# Mutating a minibinder against a Salinimicrobium sigma factor sensor

The target is the sensor of ECF-type sigma factor from Salinimicrobium.

Target sequence: MKKLIFLFLLLLGSMTSQAQDRDEHREKIKALKTAHITEGLDLTTKEAEQFWPIYNEFQEKRRDLYRRERADIENLECMSEDEATGKLNEYVEIEKQDFLLKKQYYRDLRQIFSAKKIMQLKQLEDEFNRKLMREYRSRRENSQK

Starting binder sequence: GPEDVTDEDIEEMALKLLFLYRLYLAYPDKGDEEKVKETKQKIEANYEYVLKNYSEEQVAELVDAMNRNGGGDEVSLLFAALL

Modelled complex:
């Protein structure tokens, strides 16, 4: 078997490994967030079985909504008026759909949680994000030492 | 330094970081791994600027601004991309 074929396979493996590493890292962070929320809300087994499908579906739908074609806005001066109109309409549509997603999400949560418990969830989410930010700062400071 | 950072600067940084993260998500769907890398580097550069110039209180205000403007777990995943 030629050495060139082996090197080509290594290159292909390396490229897919970068995408796989991003996916695995994302899943690790989601697992940490799940543990943080589960502990902080003191969820019963029944509550967890009802809550996590609602929470995860909402997060997925919002993430997918914001993944849309926002990349081309930075080239606005080179964009035709028709292209700009299309991008503006898409931006407005994304904001509308985000509102509708949030409205349905809080309606679904209210079927299993009090408003106070939903506010506790929001507090736990904020705490988790600040924890990640402090972790990044700590790693940068240690790396610079 | 912190004396030079206004509430408007913090809000603008929050929106910039979220916009860059949304670009970071869009480029893999287009298969443009070079743009993914460039966009991540822009996120890192802006965040390093924050670490250098913002106080701890201003960093907390930045996180709050990002949470107000973010989509779902978007803020968590943005910081995950940096780690």
């Amino acid at each position: 078997m030629k050495k060139l074929i082996f090197l080509f396979l290594l290159l292909l493996g390396s490229m897919t490994s970068q995408a796989q590493d991003r996916d695995e890292h994302r899943e690790k962070i989601k697992a940490l967030k799940t543990a943080h929320i589960t502990e902080g809300l003191d969820l019963t087994t029944k509550e967890a079985e009802q809550f996590w499908p609602i929470y995860n579906e909402f997060q997925e739908k919002r993430r997918d909504l914001y993944r849309r074609e926002r990349a081309d806005i930075e080239n606005l001066e080179c964009m035709s008026e028709d292209e700009a109109t299309g991008k503006l309409n898409e931006y407005v549509e994304i904001e509308k759909q985000d509102f509708l997603l949030k409205k349905q999400y809080y309606r679904d949560l209210r079927q299993i949680f009090s408003a106070k418990k939903i506010m506790q969830l929001k507090q736990l989410e904020d705490e988790f994000n600040r924890k990640l930010m402090r972790e990044y700062r700590s790693r940068r400071e240690n790396s610079q030492k | 330094g912190p004396e030079d950072v206004t509430d408007e600067d913090i809000e603008e940084m929050a929106l910039k970081l979220l916009f860059l993260y949304r670009l970071y998500l869009a480029y893999p769907d287009k298969g443009d791994e070079e743009k993914v890398k460039e966009t991540k580097q822009k996120i890192e550069a802006n965040y390093e600027y924050v670490l250098k110039n913002y106080s701890e209180e201003q960093v907390a205000e930045l996180v709050d601004a990002m949470n107000r403007n973010g989509g779902g777990d978007e803020v968590s995943l943005l910081f995950a991309a940096l780690l």

All structures and outcomes here are computed predictions, untested by experiment.

## G to A at position 70

The binder's G70 sits in a loop, with unknown contacts because the starting design cannot be placed reliably on the target. The alanine variant's predicted grip is about as tight as before. Its placement is also uncertain, and the start remains the running best.

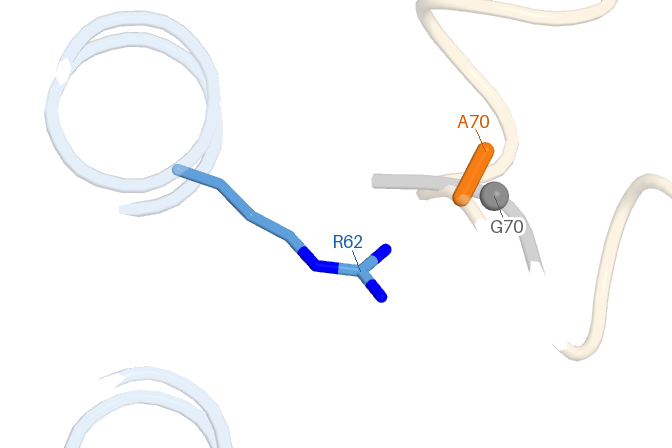
G to A at position 70, with the old residue in gray, the new in orange and the target's R62 in blue. Only one of the repeated predictions is pictured each time, with dashes for its possible hydrogen bonds; only those that persist from model to model count as bonds in the text.

## K to V at position 16

The binder's K16, in helix 1, likewise has no known partner. Binding-wise, the valine variant is predicted to be essentially unchanged. Trading a long, charged side chain for a small hydrophobic one still gives no dependable complex to interpret.

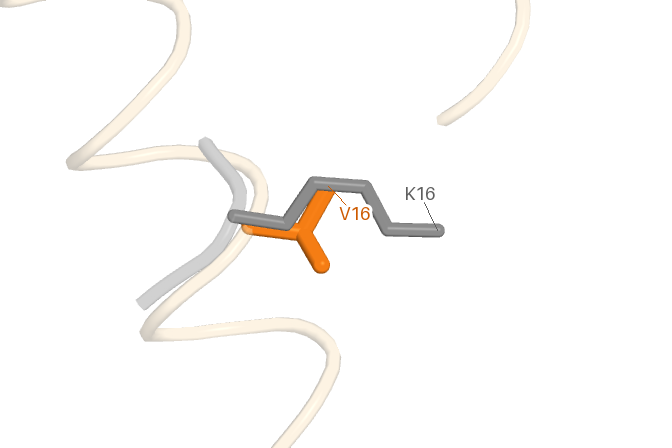
K to V at position 16, with no target residue near enough to show.

## G to Q at position 71

This mutation gives a polar side chain to another loop glycine with unknown contacts. Introducing glutamine decreases the binder's predicted affinity. Neither version docks convincingly, so contacts cannot explain the drop.

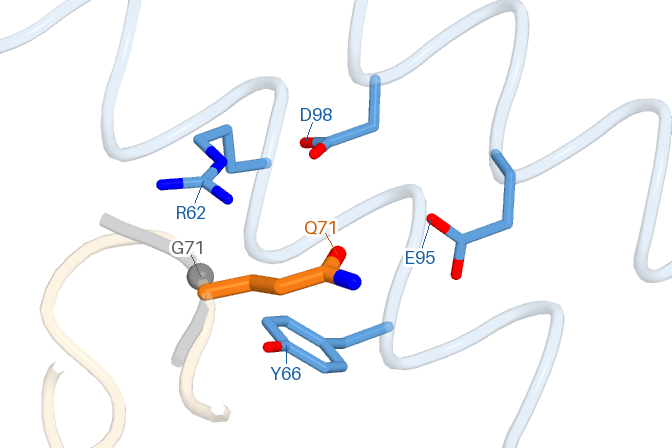
G to Q at position 71, with the target's R62, Y66, E95 and D98.

## A to T at position 26

The binder's A26 lies in helix 1, its partners also undefined. For predicted binding, threonine is inconsequential. How the chains meet stays unresolved, and the start is still the running best.

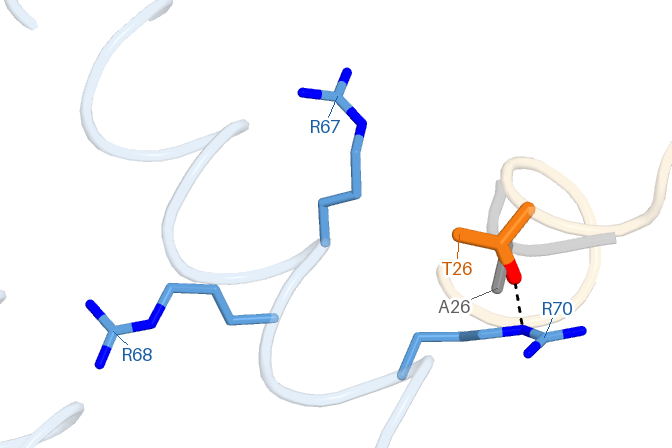
A to T at position 26, with the target's R67, R68 and R70.

## P to E at position 28

The binder's P28, also in helix 1, has no contacts that can be assigned. The glutamate variant's predicted grip is far tighter, and it becomes the running best.

The binder now has a defined placement. Its E28 rests against the target's R22 and forms salt bridges with R22 and R26, despite the target's like-charged D23 nearby. Charge pairing probably anchors the helix, and removing proline, which lacks a backbone hydrogen-bond donor, may also help.

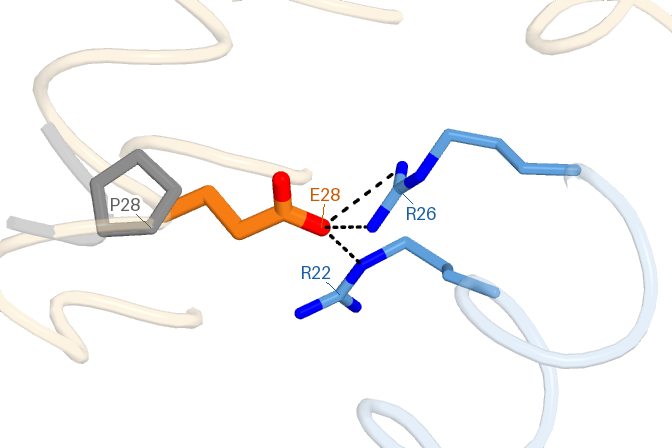
P to E at position 28, with the target's R22 and R26.

## K to D at position 30

In helix 1, the binder's K30 lies against the target's E74 and forms a salt bridge with it. Binding-wise, the aspartate variant is modelled as about the same, so lysine stays.

Aspartate finds no lasting partner. The binder also loses D29's salt bridge to target R67 and N67's hydrogen bonds to target D126 and N129. New contacts with the target's R62 and I29 may compensate.

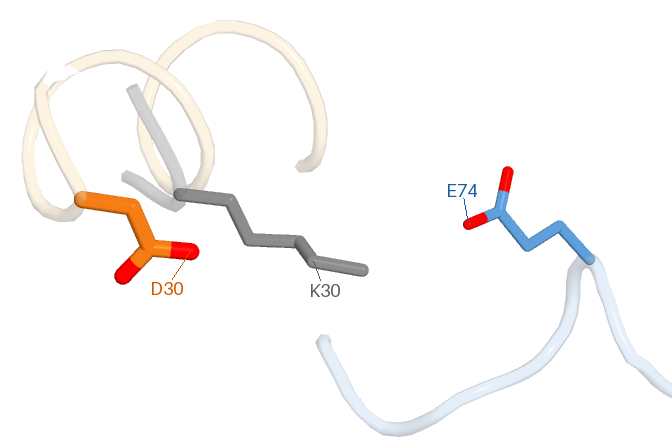
K to D at position 30, with the target's E74.

## N to S at position 67

The binder's N67, in helix 3, hydrogen-bonds to the target's D126 and N129. Introducing serine leaves predicted affinity about where it was, and the running best stands. Serine keeps only the D126 bond, and binder V63 loses touch with target M133. A small polar residue appears sufficient here.

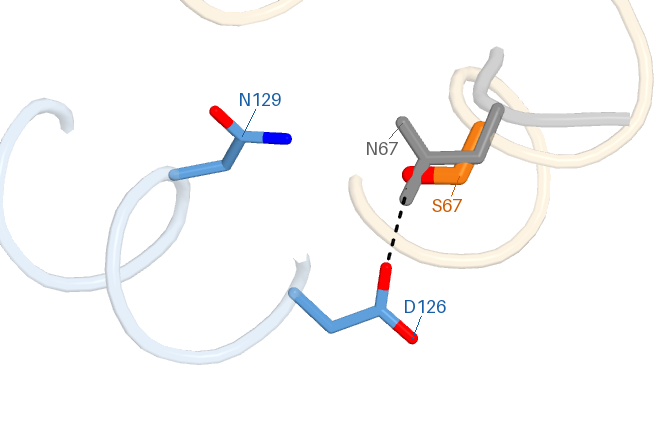
N to S at position 67, with the target's D126 and N129.

## G to K at position 71

In the running best, the loop residue G71 only grazes the target's R62 and Y66. For predicted binding, lysine is beneficial, and it is carried forward alongside E28.

Lysine lies against the target's Y66 and forms a salt bridge with E95, suggesting that a long chain with a positive tip suits this spot. Other shifts may contribute: binder D64 gains a salt bridge to target R130, although binder S76 loses hydrogen bonds to target K33 and N129.

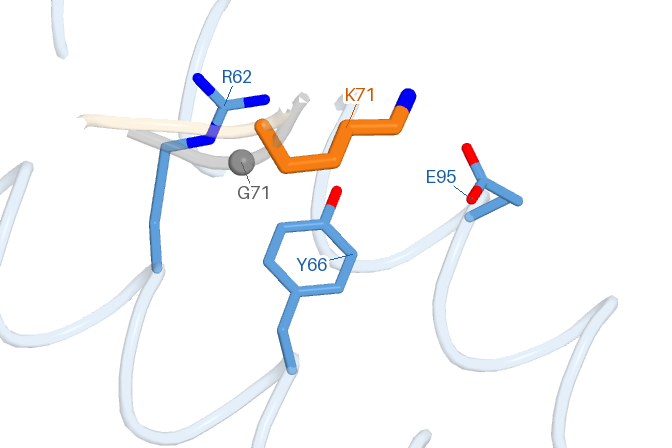
G to K at position 71, with the target's R62, Y66 and E95.

## E to D at position 28

The binder's E28 pairs with the target's R22 and R26 while packing against R22. With the shorter aspartate, the predicted grip is looser, so glutamate stays.

The salt bridges survive, but this residue's packing against R22 goes, as does that of binder L23 and Y27 against target E74. Reach seems to matter along with charge.

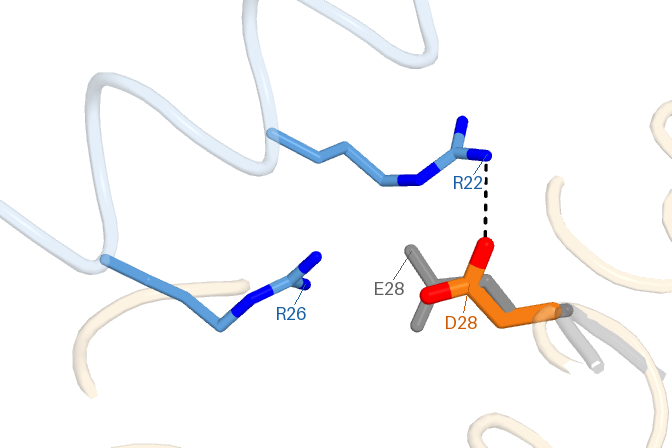
E to D at position 28, with the target's R22 and R26.

## D to W at position 64

The binder's D64, in helix 3, forms a salt bridge with the target's R130. Binding-wise, the tryptophan variant is predicted to be severely impaired, and it is dropped.

The ring merely brushes the target's D126, and the binder's neighboring V63 and N67 lose some packing. Replacing a charge pair with poorly accommodated bulk probably outweighs the contacts gained elsewhere.

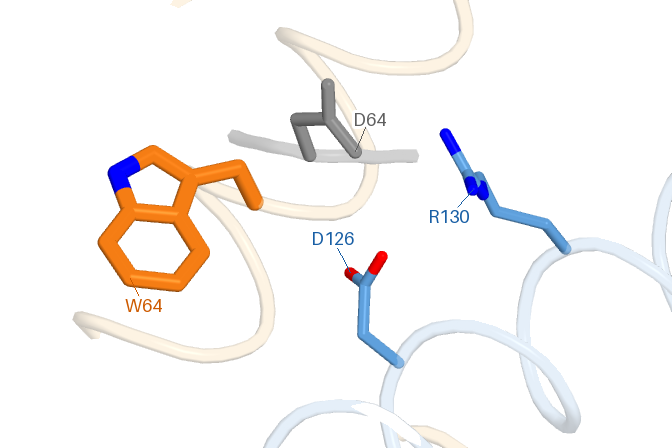
D to W at position 64, with the target's D126 and R130.

## A to I at position 26

The binder's A26 now makes glancing contact with the target's R70, I73 and E74. Introducing isoleucine lowers predicted affinity, so alanine remains.

Isoleucine presses against the target's R70 and I73, but binder L23 and Y27 lose their hold on target E74. Its bulk may displace the helix, a cost that threonine might not have revealed in a design with no settled placement.

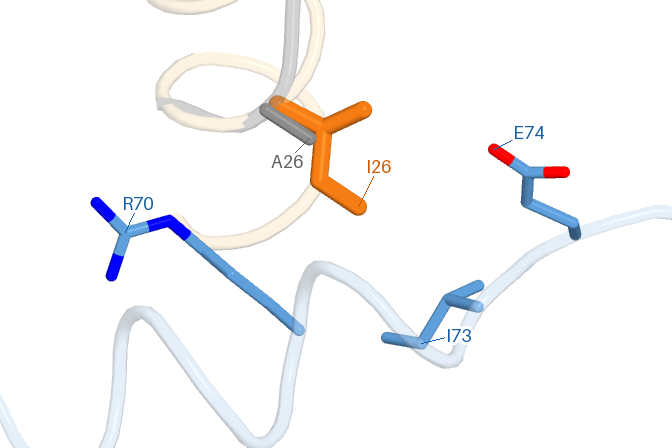
A to I at position 26, with the target's R70, I73 and E74.

## D to T at position 29

From helix 1, the binder's D29 forms salt bridges with the target's R67 and R70. For predicted binding, threonine is very harmful, and it is not kept. It makes no persistent target contact, probably because a neutral hydroxyl cannot replace a carboxylate between arginines.

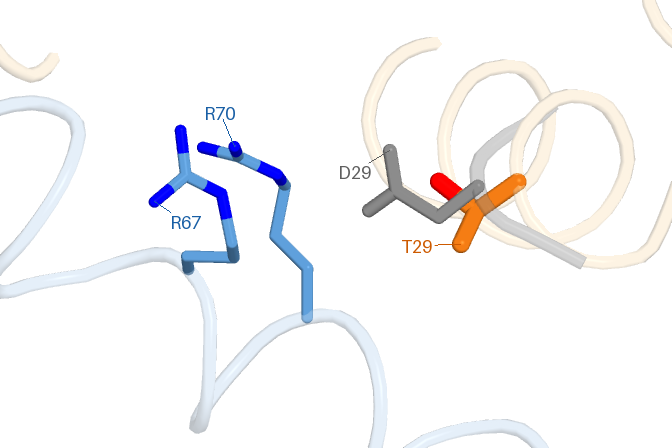
D to T at position 29, with the target's R67 and R70.

## L to F at position 77

The binder's L77, in helix 4, leans on the target's R26 and K30. The phenylalanine variant's modelled grip is neither clearly tighter nor looser, so leucine stays. On the target, the ring keeps R26 and exchanges K30 for I29 and R63, apparently an even trade.

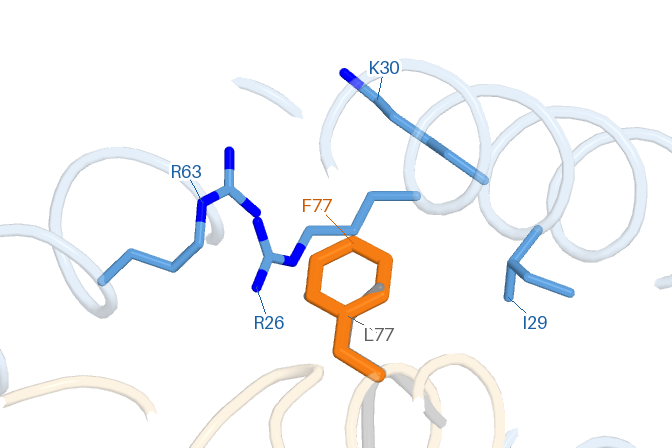
L to F at position 77, with the target's R26, I29, K30 and R63.

## L to G at position 25

The binder's L25, in helix 1, rests against the target's R70. Binding-wise, the glycine variant is predicted to be impaired, and it is set aside. Glycine hardly reaches that arginine, so lost packing is a likely cause, perhaps compounded by a more flexible helix.

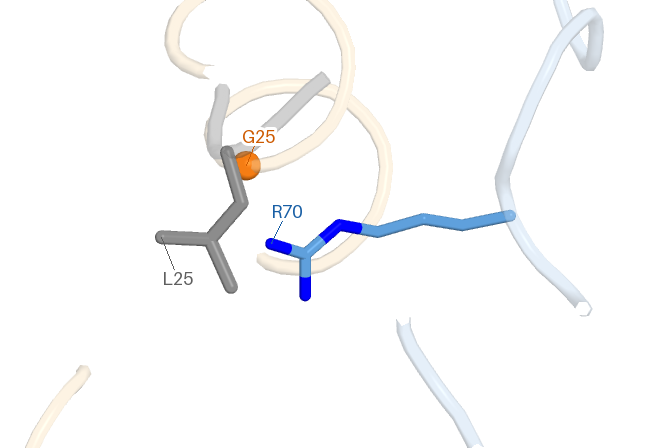
L to G at position 25, with the target's R70.

## K to H at position 71

The binder's loop residue K71 touches the target's Y66 and pairs with E95. Introducing histidine decreases computed affinity, so lysine is retained.

The tyrosine contact persists without the salt bridge. Histidine is shorter and mostly neutral, which suggests that lysine's advantage lies in delivering a positive charge. The earlier result with neutral glutamine is consistent with that.

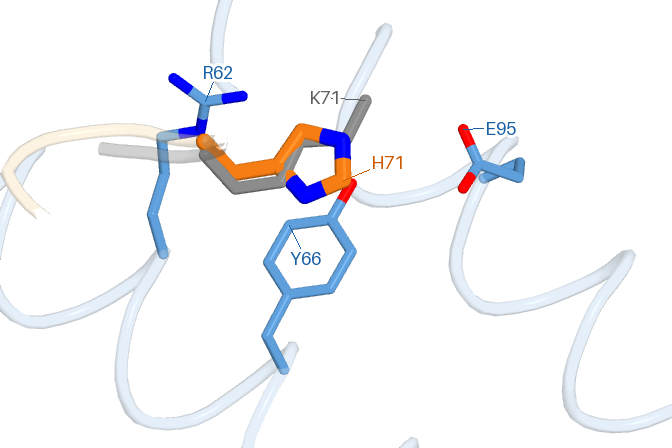
K to H at position 71, with the target's R62, Y66 and E95.

## V to W at position 63

The binder's V63, in helix 3, nestles among the target's N129, R130 and M133. For predicted binding, tryptophan is highly damaging, and valine stays.

Tryptophan meets the target's M133 and R134, while binder Y47 and V59 lose contact with M133 and binder N67 stops packing against target D126. The large ring probably wedges apart a closely fitted patch.

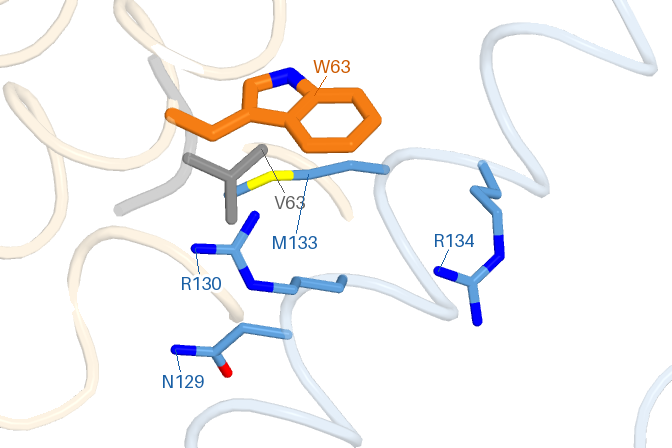
V to W at position 63, with the target's N129, R130, M133 and R134.

## L to E at position 25

The binder's L25 offers a nonpolar surface to the target's R70. The glutamate variant's predicted grip is looser, leaving the running best in place.

Glutamate keeps the packing and adds a salt bridge to that arginine, so local contacts do not readily explain the result. The cost of stripping water from another acid, or binder L23's lost contact with target E74, may be responsible.

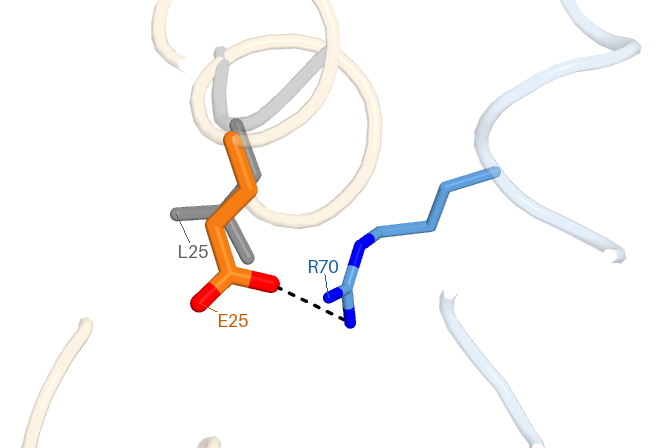
L to E at position 25, with the target's R70.

## Y to M at position 47

The binder's Y47, in helix 2, sits against the target's M133 and Y136. Binding-wise, the methionine variant is predicted to be improved, and it becomes the running best.

Methionine touches the same residues, and binder E48 loses a hydrogen bond to target Y136, so the contacts alone do not account for the gain. A flexible side chain may fit this hydrophobic surface better than a rigid ring.

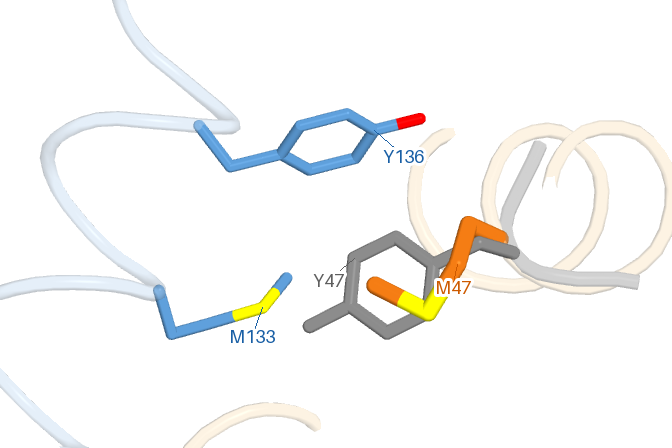
Y to M at position 47, with the target's M133 and Y136.

## E to Y at position 28

The binder's E28 bridges to the target's R22 and R26, close to the acidic D23. Introducing tyrosine reduces predicted affinity, so glutamate is kept. Tyrosine still lies against R22 and avoids the like-charge pairing, but losing the salt bridges apparently costs more.

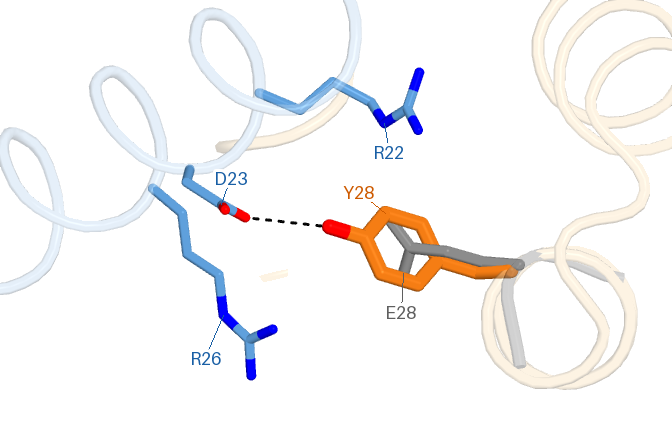
E to Y at position 28, with the target's R22, D23 and R26.

## The overall best design and what the target wants

The best design carries P to E at position 28, G to K at position 71 and Y to M at position 47. It has a confidently modelled interface and is predicted to bind far better than the start.

Final binder sequence: GPEDVTDEDIEEMALKLLFLYRLYLAYEDKGDEEKVKETKQKIEANMEYVLKNYSEEQVAELVDAMNRNGKGDEVSLLFAALL

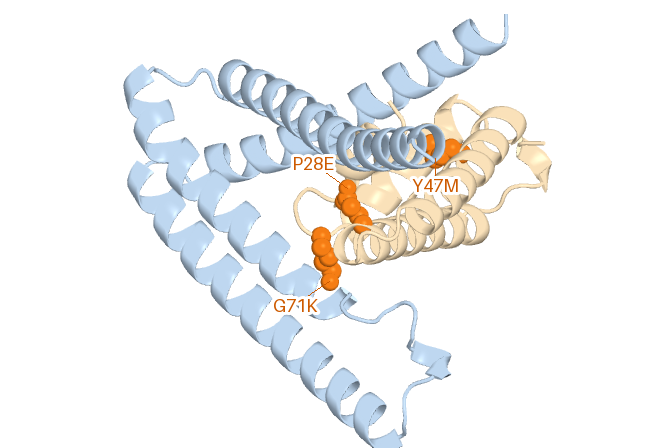
The final complex, with the target in pale blue, the binder in pale orange and side chains that differ from the start as orange spheres.

The predictions favor well-placed charges. On the binder, that means acids at position 28 for the target's R22 and R26, at 29 for its R67 and R70, and at 64 for its R130, with glutamate's reach preferred at 28. Position 71 does best with a long, positive side chain that spans the target's Y66 and E95.

They also favor moderately sized hydrophobic residues: leucine at binder position 25 against the target's R70, and methionine at 47 and valine at 63 around its M133. The binder's F79, L82 and L83 extend that patch across the target's L132, M133 and Y136, though no mutation tests them. Binder positions 30, 67 and 77 tolerate the substitutions tried.

The changes to avoid, by these predictions, are proline at binder position 28, loss of charge at 28, 29, 64 or 71, and bulky side chains at 26, 63 or 64. Position 25 should keep its nonpolar side chain, since even a new salt bridge there comes with weaker predicted binding.